Interviewer: How does an antibody grip a site that mixes charged side chains with exposed hydrophobic ones? That is the problem posed by the helices and long loop of the bacterial protein Fic (filamentation induced by cAMP).

The target sequence is MILDTVNTSTPEVTQEVTPEVRLLSVLASEMTRHQLKEALGLKDDEHFRKTYLLPALDAGLIEMTIPDKPCSSKQKYRLTGKGRQVMA

The starting antibody Fv is VH: QVHLVQSGAEVKKPGASVKVSCKASGYTFTVAVYHWVRQAPGQRLEWMGWINDENGVTRYSQKFQDRVTITRDTSASTAYMELSSLRSEDTAVYYCALEYPGYDDDYNIIWGQGTMVTVSS VL: DIVMTQSPDSLAVSLGERATINCKSSQNLFDSKNNENYLAWYQQKPGQPPKLLFYWASTRASGVPDRFSGSGSGTDFTLTISSLQAEDVAVYYCHQDSTYPYTFGGGTKVEIK

Folding the sequences together gives this model.
């Protein structure tokens, strides 16, 4: 029910969204794995990767800035066109 | 300690295929890239391609693109390189190398022991 | 393909003396996005896999002795061993991972004179 109800709700980011959509909501321009994990408040690297990062990558919602160097310490992630449409 | 163990030496006839395995052990990491590099006797190292262990994306040297297939089994921490239509010129030691993220700006790459593939009639 | 040319092909140096190995790439290896030269140096001893010495031209890999140094930018790179030790006898390769296919130099064999 999204039409014309009184909007007393908290920010939409924390409501019943998928983990990958929640990742999109914290993604500012270009961010590293570490910055994304910290912005999501996560401590476990594997949980962050399997639950948030990989699903967003697999769904084509985010992309690597250095796709030819996946392991680079300078690697960052940004929204794709599809990711921007999901957040629109 | 991370290390790579490759499958044993192979002797093949021209026209056959070979599949070399590369098992990573001693560390579990979430992002890694397996490279395959060969070295014919007395020759320089020659890069063949890589696979991103995380998502299965591959990149091949154009020289090998029609004959090489690189795959991985993430649950087994193992990468594979298959080279088809073998020729005597493919006689070489075949290495896998594992690239994985470092802290800060560090770069980490480790190499397997190599697999000798001999192609002779 | 980027051609990596090393000189000399072989080098004989007395123990404790300086060894200098040059590498020239046919194209600029500097990546402006990451502000690094995608040039690495490898050491390879007989019957062994390559061992990384330097990446990004001058950044020392873990466990590499201080007597080794890497320098250069763009298309011209140098590996220097300031005081050659017996364990430094090997073939040395430069390697670019800037542009596919990634390529290696022809190698420089370092021997004790």
């Amino acid at each position: 029910m999204i039409l014309d109800t009184v909007n007393t709700s908290t920010p939409e980011v924390t409501q019943e969204v998928t983990p990958e959509v929640r990742l999109l909501s914290v993604l500012a321009s270009e961010m590293t794995r570490h910055q994304l994990k910290e912005a999501l408040g996560l401590k476990d690297d594997e949980h962050f990767r399997k639950t948030y990062l990989l699903p967003a990558l697999d769904a084509g919602l985010i992309e690597m800035t250095i796709p030819d160097k996946p392991c680079s310490s300078k690697q960052k992630y940004r929204l794709t066109g599809k990711g921007r449409q999901v957040m629109a | 300690q991370v290390h790579l163990v490759q499958s044993g030496a192979e002797v093949k006839k021209p026209g056959a295929s070979v599949k070399v395995s590369c098992k990573a052990s001693g560390y579990t990491f979430t992002v890694a890239v397996y490279h395959w590099v060969r070295q014919a006797p007395g020759q320089r190292l020659e890069w063949m391609g890589w696979i991103n262990d995380e998502n299965g994306v591959t990149r091949y040297s154009q020289k090998f693109q029609d004959r090489v297939t690189i795959t991985r089994d993430t649950s087994a921490s193992t990468a594979y390189m298959e080279l088809s239509s073998l020729r005597s010129e493919d006689t070489a030691v075949y290495y896998c190398a594992l690239e994985y993220p470092g802290y800060d700006d560090d770069y980490n790459i480790i190499w397997g022991q190599g697999t000798m593939v001999t192609v002779s009639s | 393909d980027i051609v990596m040319t090393q000189s000399p092909d072989s080098l004989a140096v007395s123990l404790g003396e300086r060894a200098t190995i040059n590498c020239k790439s046919s194209q600029n290896l500097f990546d402006s996005k990451n502000n690094e030269n995608y040039l690495a140096w490898y050491q390879q001893k007989p019957g062994q896999p390559p061992k990384l010495l330097f990446y990004w031209a001058s950044t020392r890999a873990s466990g590499v002795p201080d007597r080794f140094s890497g320098s250069g930018s763009g298309t011209d790179f140098t590996l220097t061993i300031s005081s050659l030790q017996a364990e430094d006898v090997a073939v040395y390769y430069c390697h670019q991972d800037s542009t596919y296919p990634y390529t290696f130099g022809g190698g420089t064999k370092v021997e004790i004179k």

Designer: It has to pair charges while covering nonpolar surface. All structures and outcomes here come from computer prediction, with nothing measured at the bench. H: and L: mark the antibody's heavy and light chains, each numbered sequentially, and unprefixed residues belong to the target.

Interviewer: What does H:W50N + L:N34L do?

Designer: It ranks better and becomes the parent sequence. In CDR-L1, L:Leu34 trades a backbone hydrogen bond with Lys74 for nonpolar contact with Ile66, while position H:50 in CDR-H2 lets go of Asp68. The pose also shifts, so neither substitution can take sole credit.

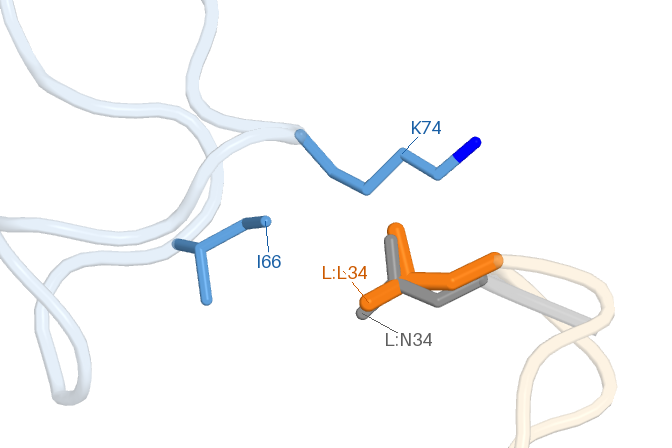
L:N34L beside Ile66 and Lys74, with the old side chain gray, the new one orange and target residues blue. In every panel, a dashed line is a polar contact in that particular model; the description keeps to bonds found in a majority of the models.

Interviewer: And H:Y107F + L:Y55F + L:Y102K?

Designer: Predicted binding is weaker. The tyrosines at H:107 and L:55 only graze the target, but L:Tyr102 in CDR-L3 hydrogen-bonds to Lys69. Lysine there puts like charges together, a plausible cost.

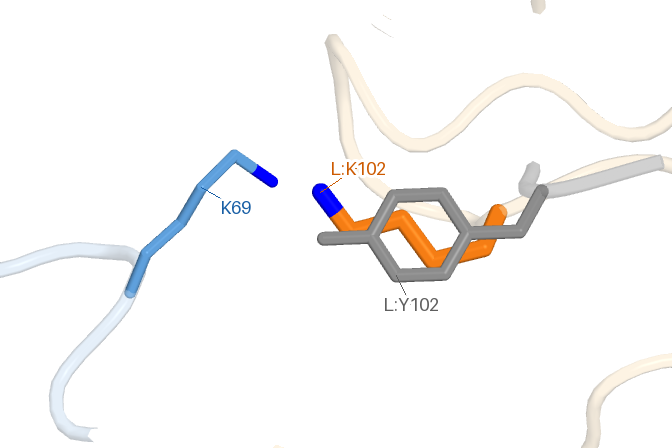
L:Y102K with Lys69.

Interviewer: What about H:T28V + H:E99D + H:G102R?

Designer: It ranks worse. H:Arg102 in CDR-H3 adds hydrogen bonds to Arg33 and Cys71, and H:Asp99 stays against Cys71. However, H:Val28 lacks the hydroxyl that bonded to Glu46, and CDR-H3 loses bonds to Thr32 and His34, which may outweigh the gains.

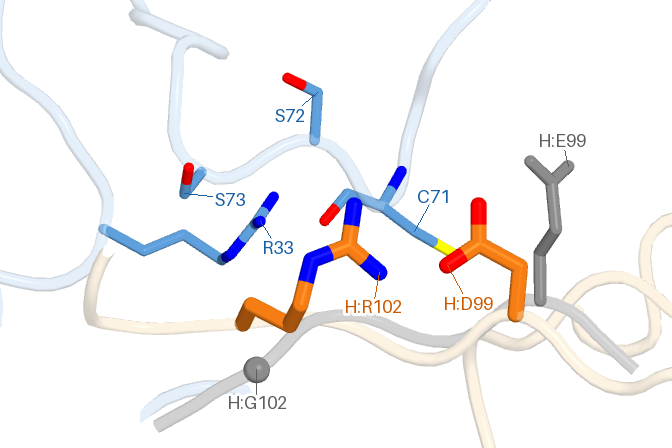
H:G102R and H:E99D with Arg33, Cys71, Ser72 and Ser73.

Interviewer: How does H:E54M + H:P101V + L:D97S fare?

Designer: Predicted affinity increases, and all three substitutions enter the parent sequence. H:Glu54 in CDR-H2 lies against Leu54, close to the like-charged Asp58. In a shifted pose, methionine spreads across Leu53, Leu54, Leu57 and Met64, and a flexible, uncharged chain probably suits that patch. H:Val101 keeps contact with Cys71, and L:Ser97 gives up a salt bridge to Lys69 but retains the backbone hydrogen bond.

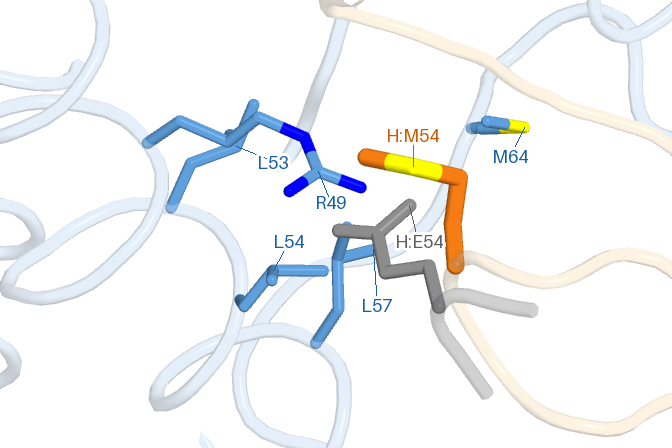
H:E54M with Arg49, Leu53, Leu54, Leu57 and Met64, the old binder laid onto the new pose.

Interviewer: What happens with H:V33A + H:Y107F + L:Y38T?

Designer: This mutant is predicted to impair binding. H:Phe107 still meets Cys71, but H:Ala33 hardly reaches Pro70, and L:Thr38 loses the tyrosine's contact with Lys69. The smaller side chains probably leave the target loop less well covered.

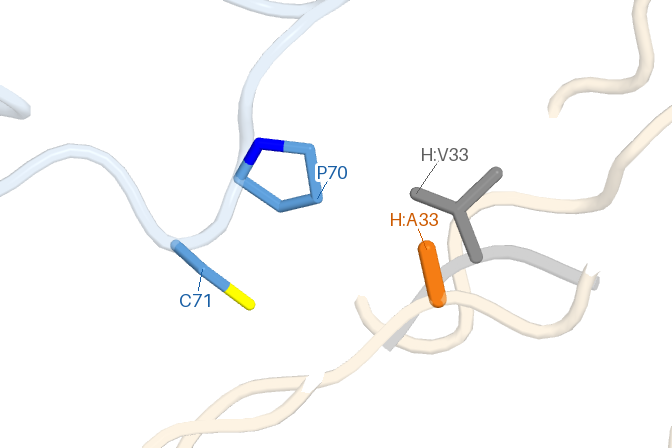
H:V33A with Pro70 and Cys71.

Interviewer: And H:T30E + H:V31T, in CDR-H1?

Designer: The pair is predicted to be neutral, so the parent sequence stays. H:Glu30 loses a hydrogen bond to Arg33 but keeps the backbone bond to Arg49. H:Thr31, similar in shape to valine, still rests against Pro70 and Cys71.

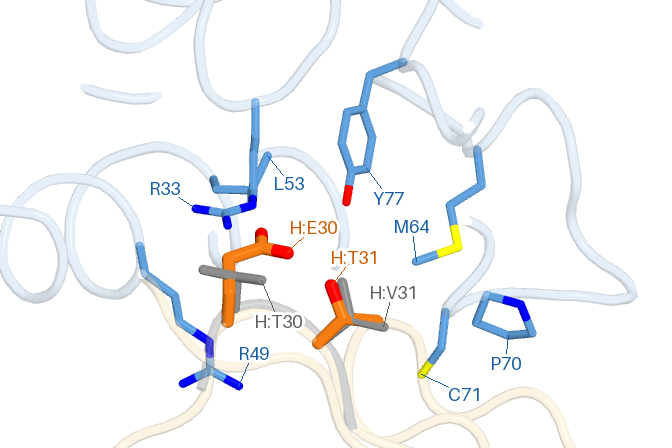
H:V31T and H:T30E with target residues including Arg33, Arg49, Pro70 and Cys71.

Interviewer: What of H:E99S + L:Y38F?

Designer: It ranks far worse. In the parent sequence, H:Glu99 touches Cys71 and L:Tyr38 lies against Lys69. The mutant has no reliably predicted placement, so contacts cannot explain the drop.

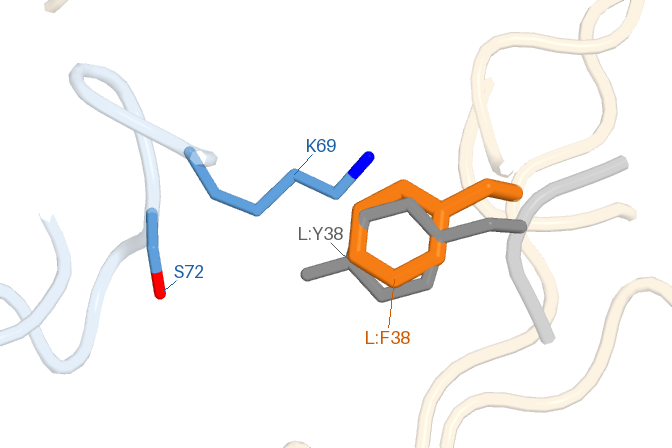
L:Y38F with Lys69 and Ser72.

Interviewer: How about H:F29Y + H:Y103K + L:L34V?

Designer: Predicted affinity decreases sharply. H:Tyr29 keeps the backbone bond to Arg49, but L:Val34 holds Lys74 without reaching Ile66 or Lys69. H:Lys103 merely brushes Asp45, where tyrosine lies against both Asp45 and Glu46. A complementary charge seems a poor replacement for the ring.

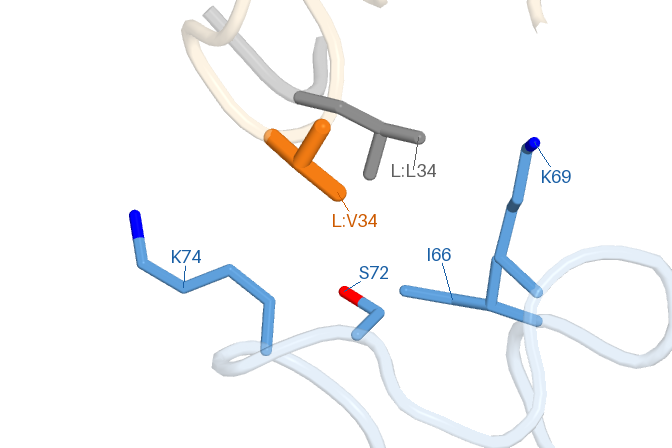
L:L34V with Ile66, Lys69, Ser72 and Lys74.

Interviewer: And H:M54E + H:D105G + L:L34E?

Designer: Predicted binding is much weaker. H:Glu54 gains a salt bridge to Arg33 and a hydrogen bond to Tyr77, but brings charge back to the hydrophobic patch. Glycine removes the salt bridge from H:Asp105 to Arg33 and its hydrogen bond to His34. L:Glu34 leaves Ile66, Lys69 and Lys74 for Ser72. Any of these could contribute.

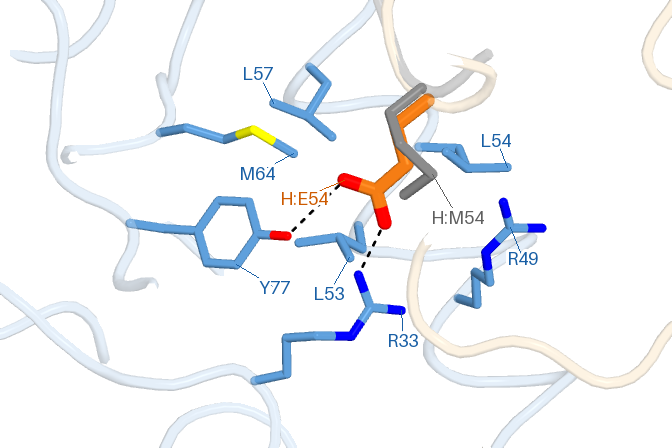
H:M54E with target residues including Arg33, Leu53, Leu54, Leu57, Met64 and Tyr77.

Interviewer: What does H:V31T + H:N50W + L:L34N give?

Designer: It is predicted to improve binding and becomes the parent sequence. H:Trp50 covers Asp68 and Pro70, where asparagine has no lasting contact. L:Asn34 keeps Ile66 and hydrogen-bonds to Ser72, while H:Thr31 preserves valine's contacts. Removing this tryptophan and asparagine ranks better in the starting design, so their value may depend on the surrounding residues and pose.

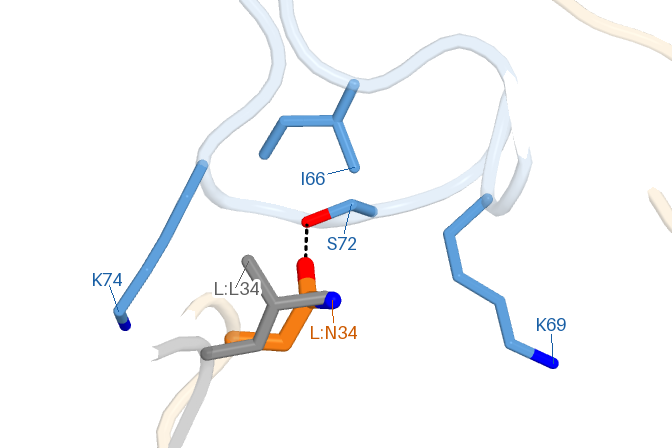
L:L34N with Ile66, Lys69, Ser72 and Lys74.

Interviewer: And H:R59F + H:Y100S + H:D105W?

Designer: That is predicted to be deleterious. Position H:100 only skims Cys71 either way, but the aromatic replacements remove the salt bridges from H:Arg59 to Asp68 and from H:Asp105 to Arg33. Bulk apparently cannot stand in for paired charges.

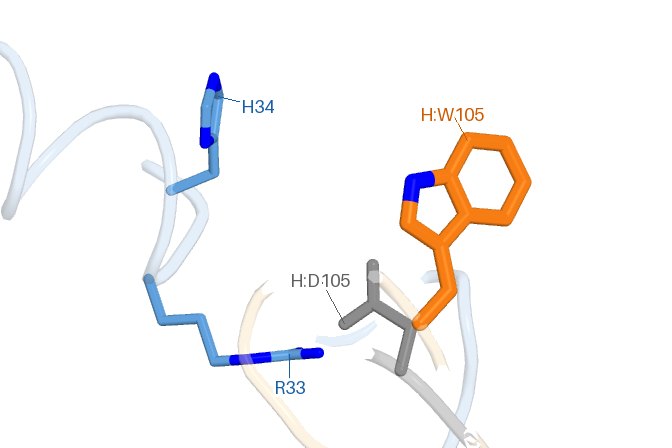
H:D105W with Arg33 and His34.

Interviewer: What about H:T30W + L:Y102S?

Designer: It ranks about level and is not kept. H:Trp30 extends to His34, Asp45 and Phe48, but L:Ser102 loses the hydrogen bond to Lys69, and the salt bridge from H:Asp53 to Arg49 disappears. Gains and losses may cancel.

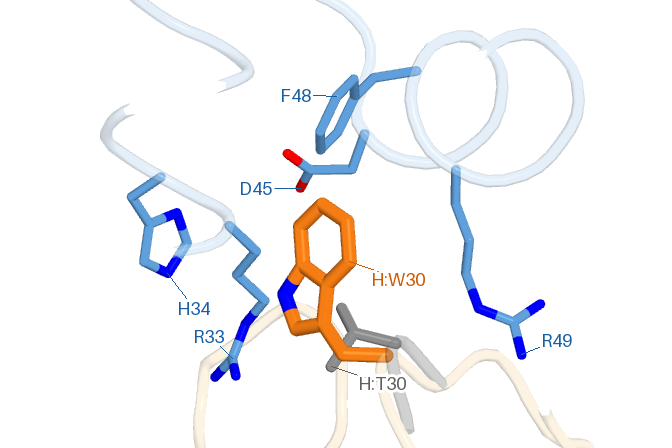
H:T30W with Arg33, His34, Asp45, Phe48 and Arg49.

Interviewer: How does H:R59K + H:D105T + L:Y38E do?

Designer: Predicted affinity decreases. L:Glu38 forms a salt bridge with Lys69, but H:Thr105 leaves Arg33 and His34. H:Lys59, though still positive, scarcely meets Asp68, suggesting that arginine's reach matters.

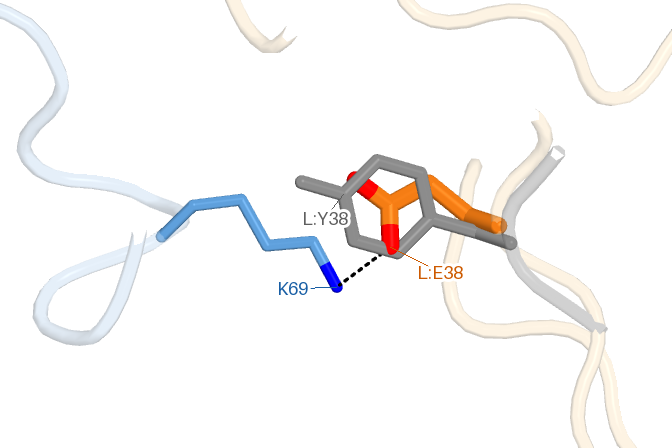
L:Y38E with Lys69.

Interviewer: And H:D53N + H:M54F + H:D105Q?

Designer: It ranks much worse. The neutral amides lose the salt bridges to Arg49 and Arg33. H:Phe54 retains only Leu54 from the hydrophobic patch, perhaps because a rigid ring cannot follow the surface as methionine does.

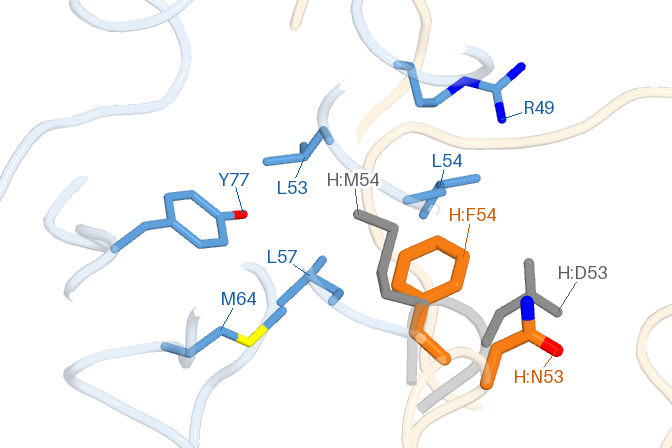
H:M54F and H:D53N with Arg49, Leu53, Leu54, Leu57, Met64 and Tyr77.

Interviewer: What happens with H:Y103H + L:K33P + L:Y38H?

Designer: Predicted binding is weaker. H:His103 keeps Asp45 but loses Glu46 and the backbone bond to Arg33. L:His38 stays against Lys69, while L:Pro33 gives up Ile66, as does its neighbor L:Asn34. Proline may be reshaping CDR-L1.

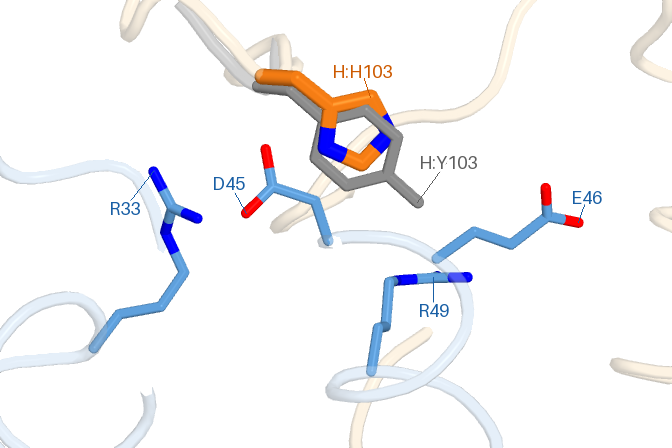
H:Y103H with Arg33, Asp45, Glu46 and Arg49.

Interviewer: And H:E99V + H:Y103F + L:S97D?

Designer: It is predicted to be strongly deleterious. H:Val99 adds contact with Pro70, and L:Asp97 regains its salt bridge to Lys69. But the pose shifts, H:Phe103 moves from Asp45 and Glu46 to Lys50 and Leu54, and H:Asp53 loses Arg49. The tyrosine hydroxyl may help keep the ring by the acidic residues.

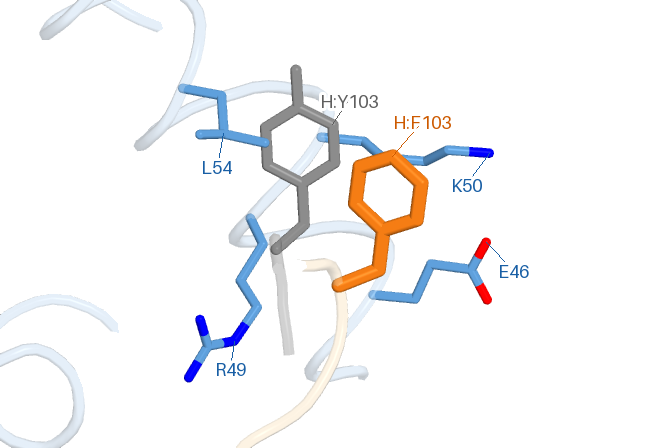
H:Y103F with Glu46, Arg49, Lys50 and Leu54, the old binder laid onto the new pose.

Interviewer: What about H:Y100L + H:D105S + L:Y102W?

Designer: It ranks worse. H:Leu100 is as peripheral as the tyrosine it replaces. H:Ser105 loses the bonds to Arg33 and His34, and L:Trp102 the one to Lys69, which probably accounts for the decline.

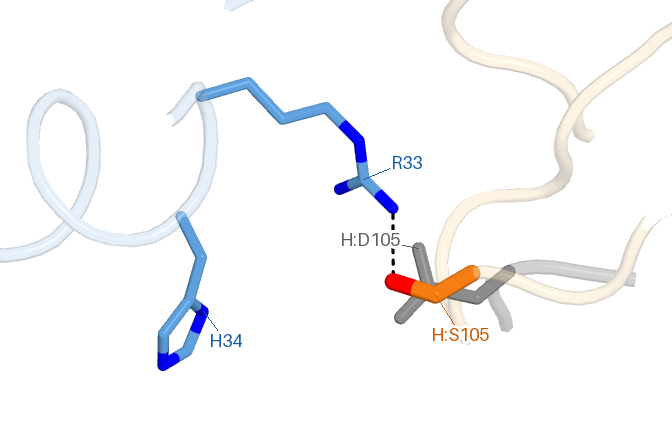
H:D105S with Arg33 and His34.

Interviewer: Which design comes out best overall?

Designer: The parent sequence carrying H:V31T + H:E54M + H:P101V + L:D97S relative to the start. It ranks far better than the starting design, with a confidently predicted interface.

Its sequence is VH: QVHLVQSGAEVKKPGASVKVSCKASGYTFTTAVYHWVRQAPGQRLEWMGWINDMNGVTRYSQKFQDRVTITRDTSASTAYMELSSLRSEDTAVYYCALEYVGYDDDYNIIWGQGTMVTVSS VL: DIVMTQSPDSLAVSLGERATINCKSSQNLFDSKNNENYLAWYQQKPGQPPKLLFYWASTRASGVPDRFSGSGSGTDFTLTISSLQAEDVAVYYCHQSSTYPYTFGGGTKVEIK

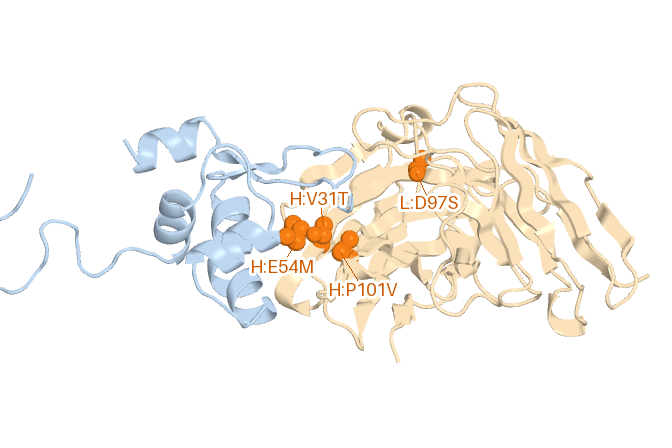
The whole final complex, with the target pale blue, the binder pale orange and side chains that differ from the start as orange spheres.

Interviewer: So what does this target want from a binder?

Designer: Because substitutions come in groups, each preference is an inference. The predictions favor flexible, nonpolar methionine at H:54 over Leu53, Leu54, Leu57 and Met64. They also favor matched charges: H:Asp53 with Arg49, H:Arg59 with Asp68, and H:Asp105 with Arg33. Every mutant replacing H:Asp105 ranks worse.

Along the target loop, they favor H:Trp50, H:Thr31, H:Val33, H:Glu99 and H:Val101 around Pro70 and Cys71, with L:Tyr38 and hydrogen-bonding L:Ser97 at Lys69, and L:Asn34 at Ile66 and Ser72. Tyrosine is preferred at H:103, beside Asp45 and Glu46. Position H:30 appears tolerant, keeping its backbone bond to Arg49 with varied side chains.

The predictions argue against charge or a rigid ring at H:54, a positive residue facing Lys69, smaller side chains at H:33 and L:38, and sacrificing established salt bridges for new contacts.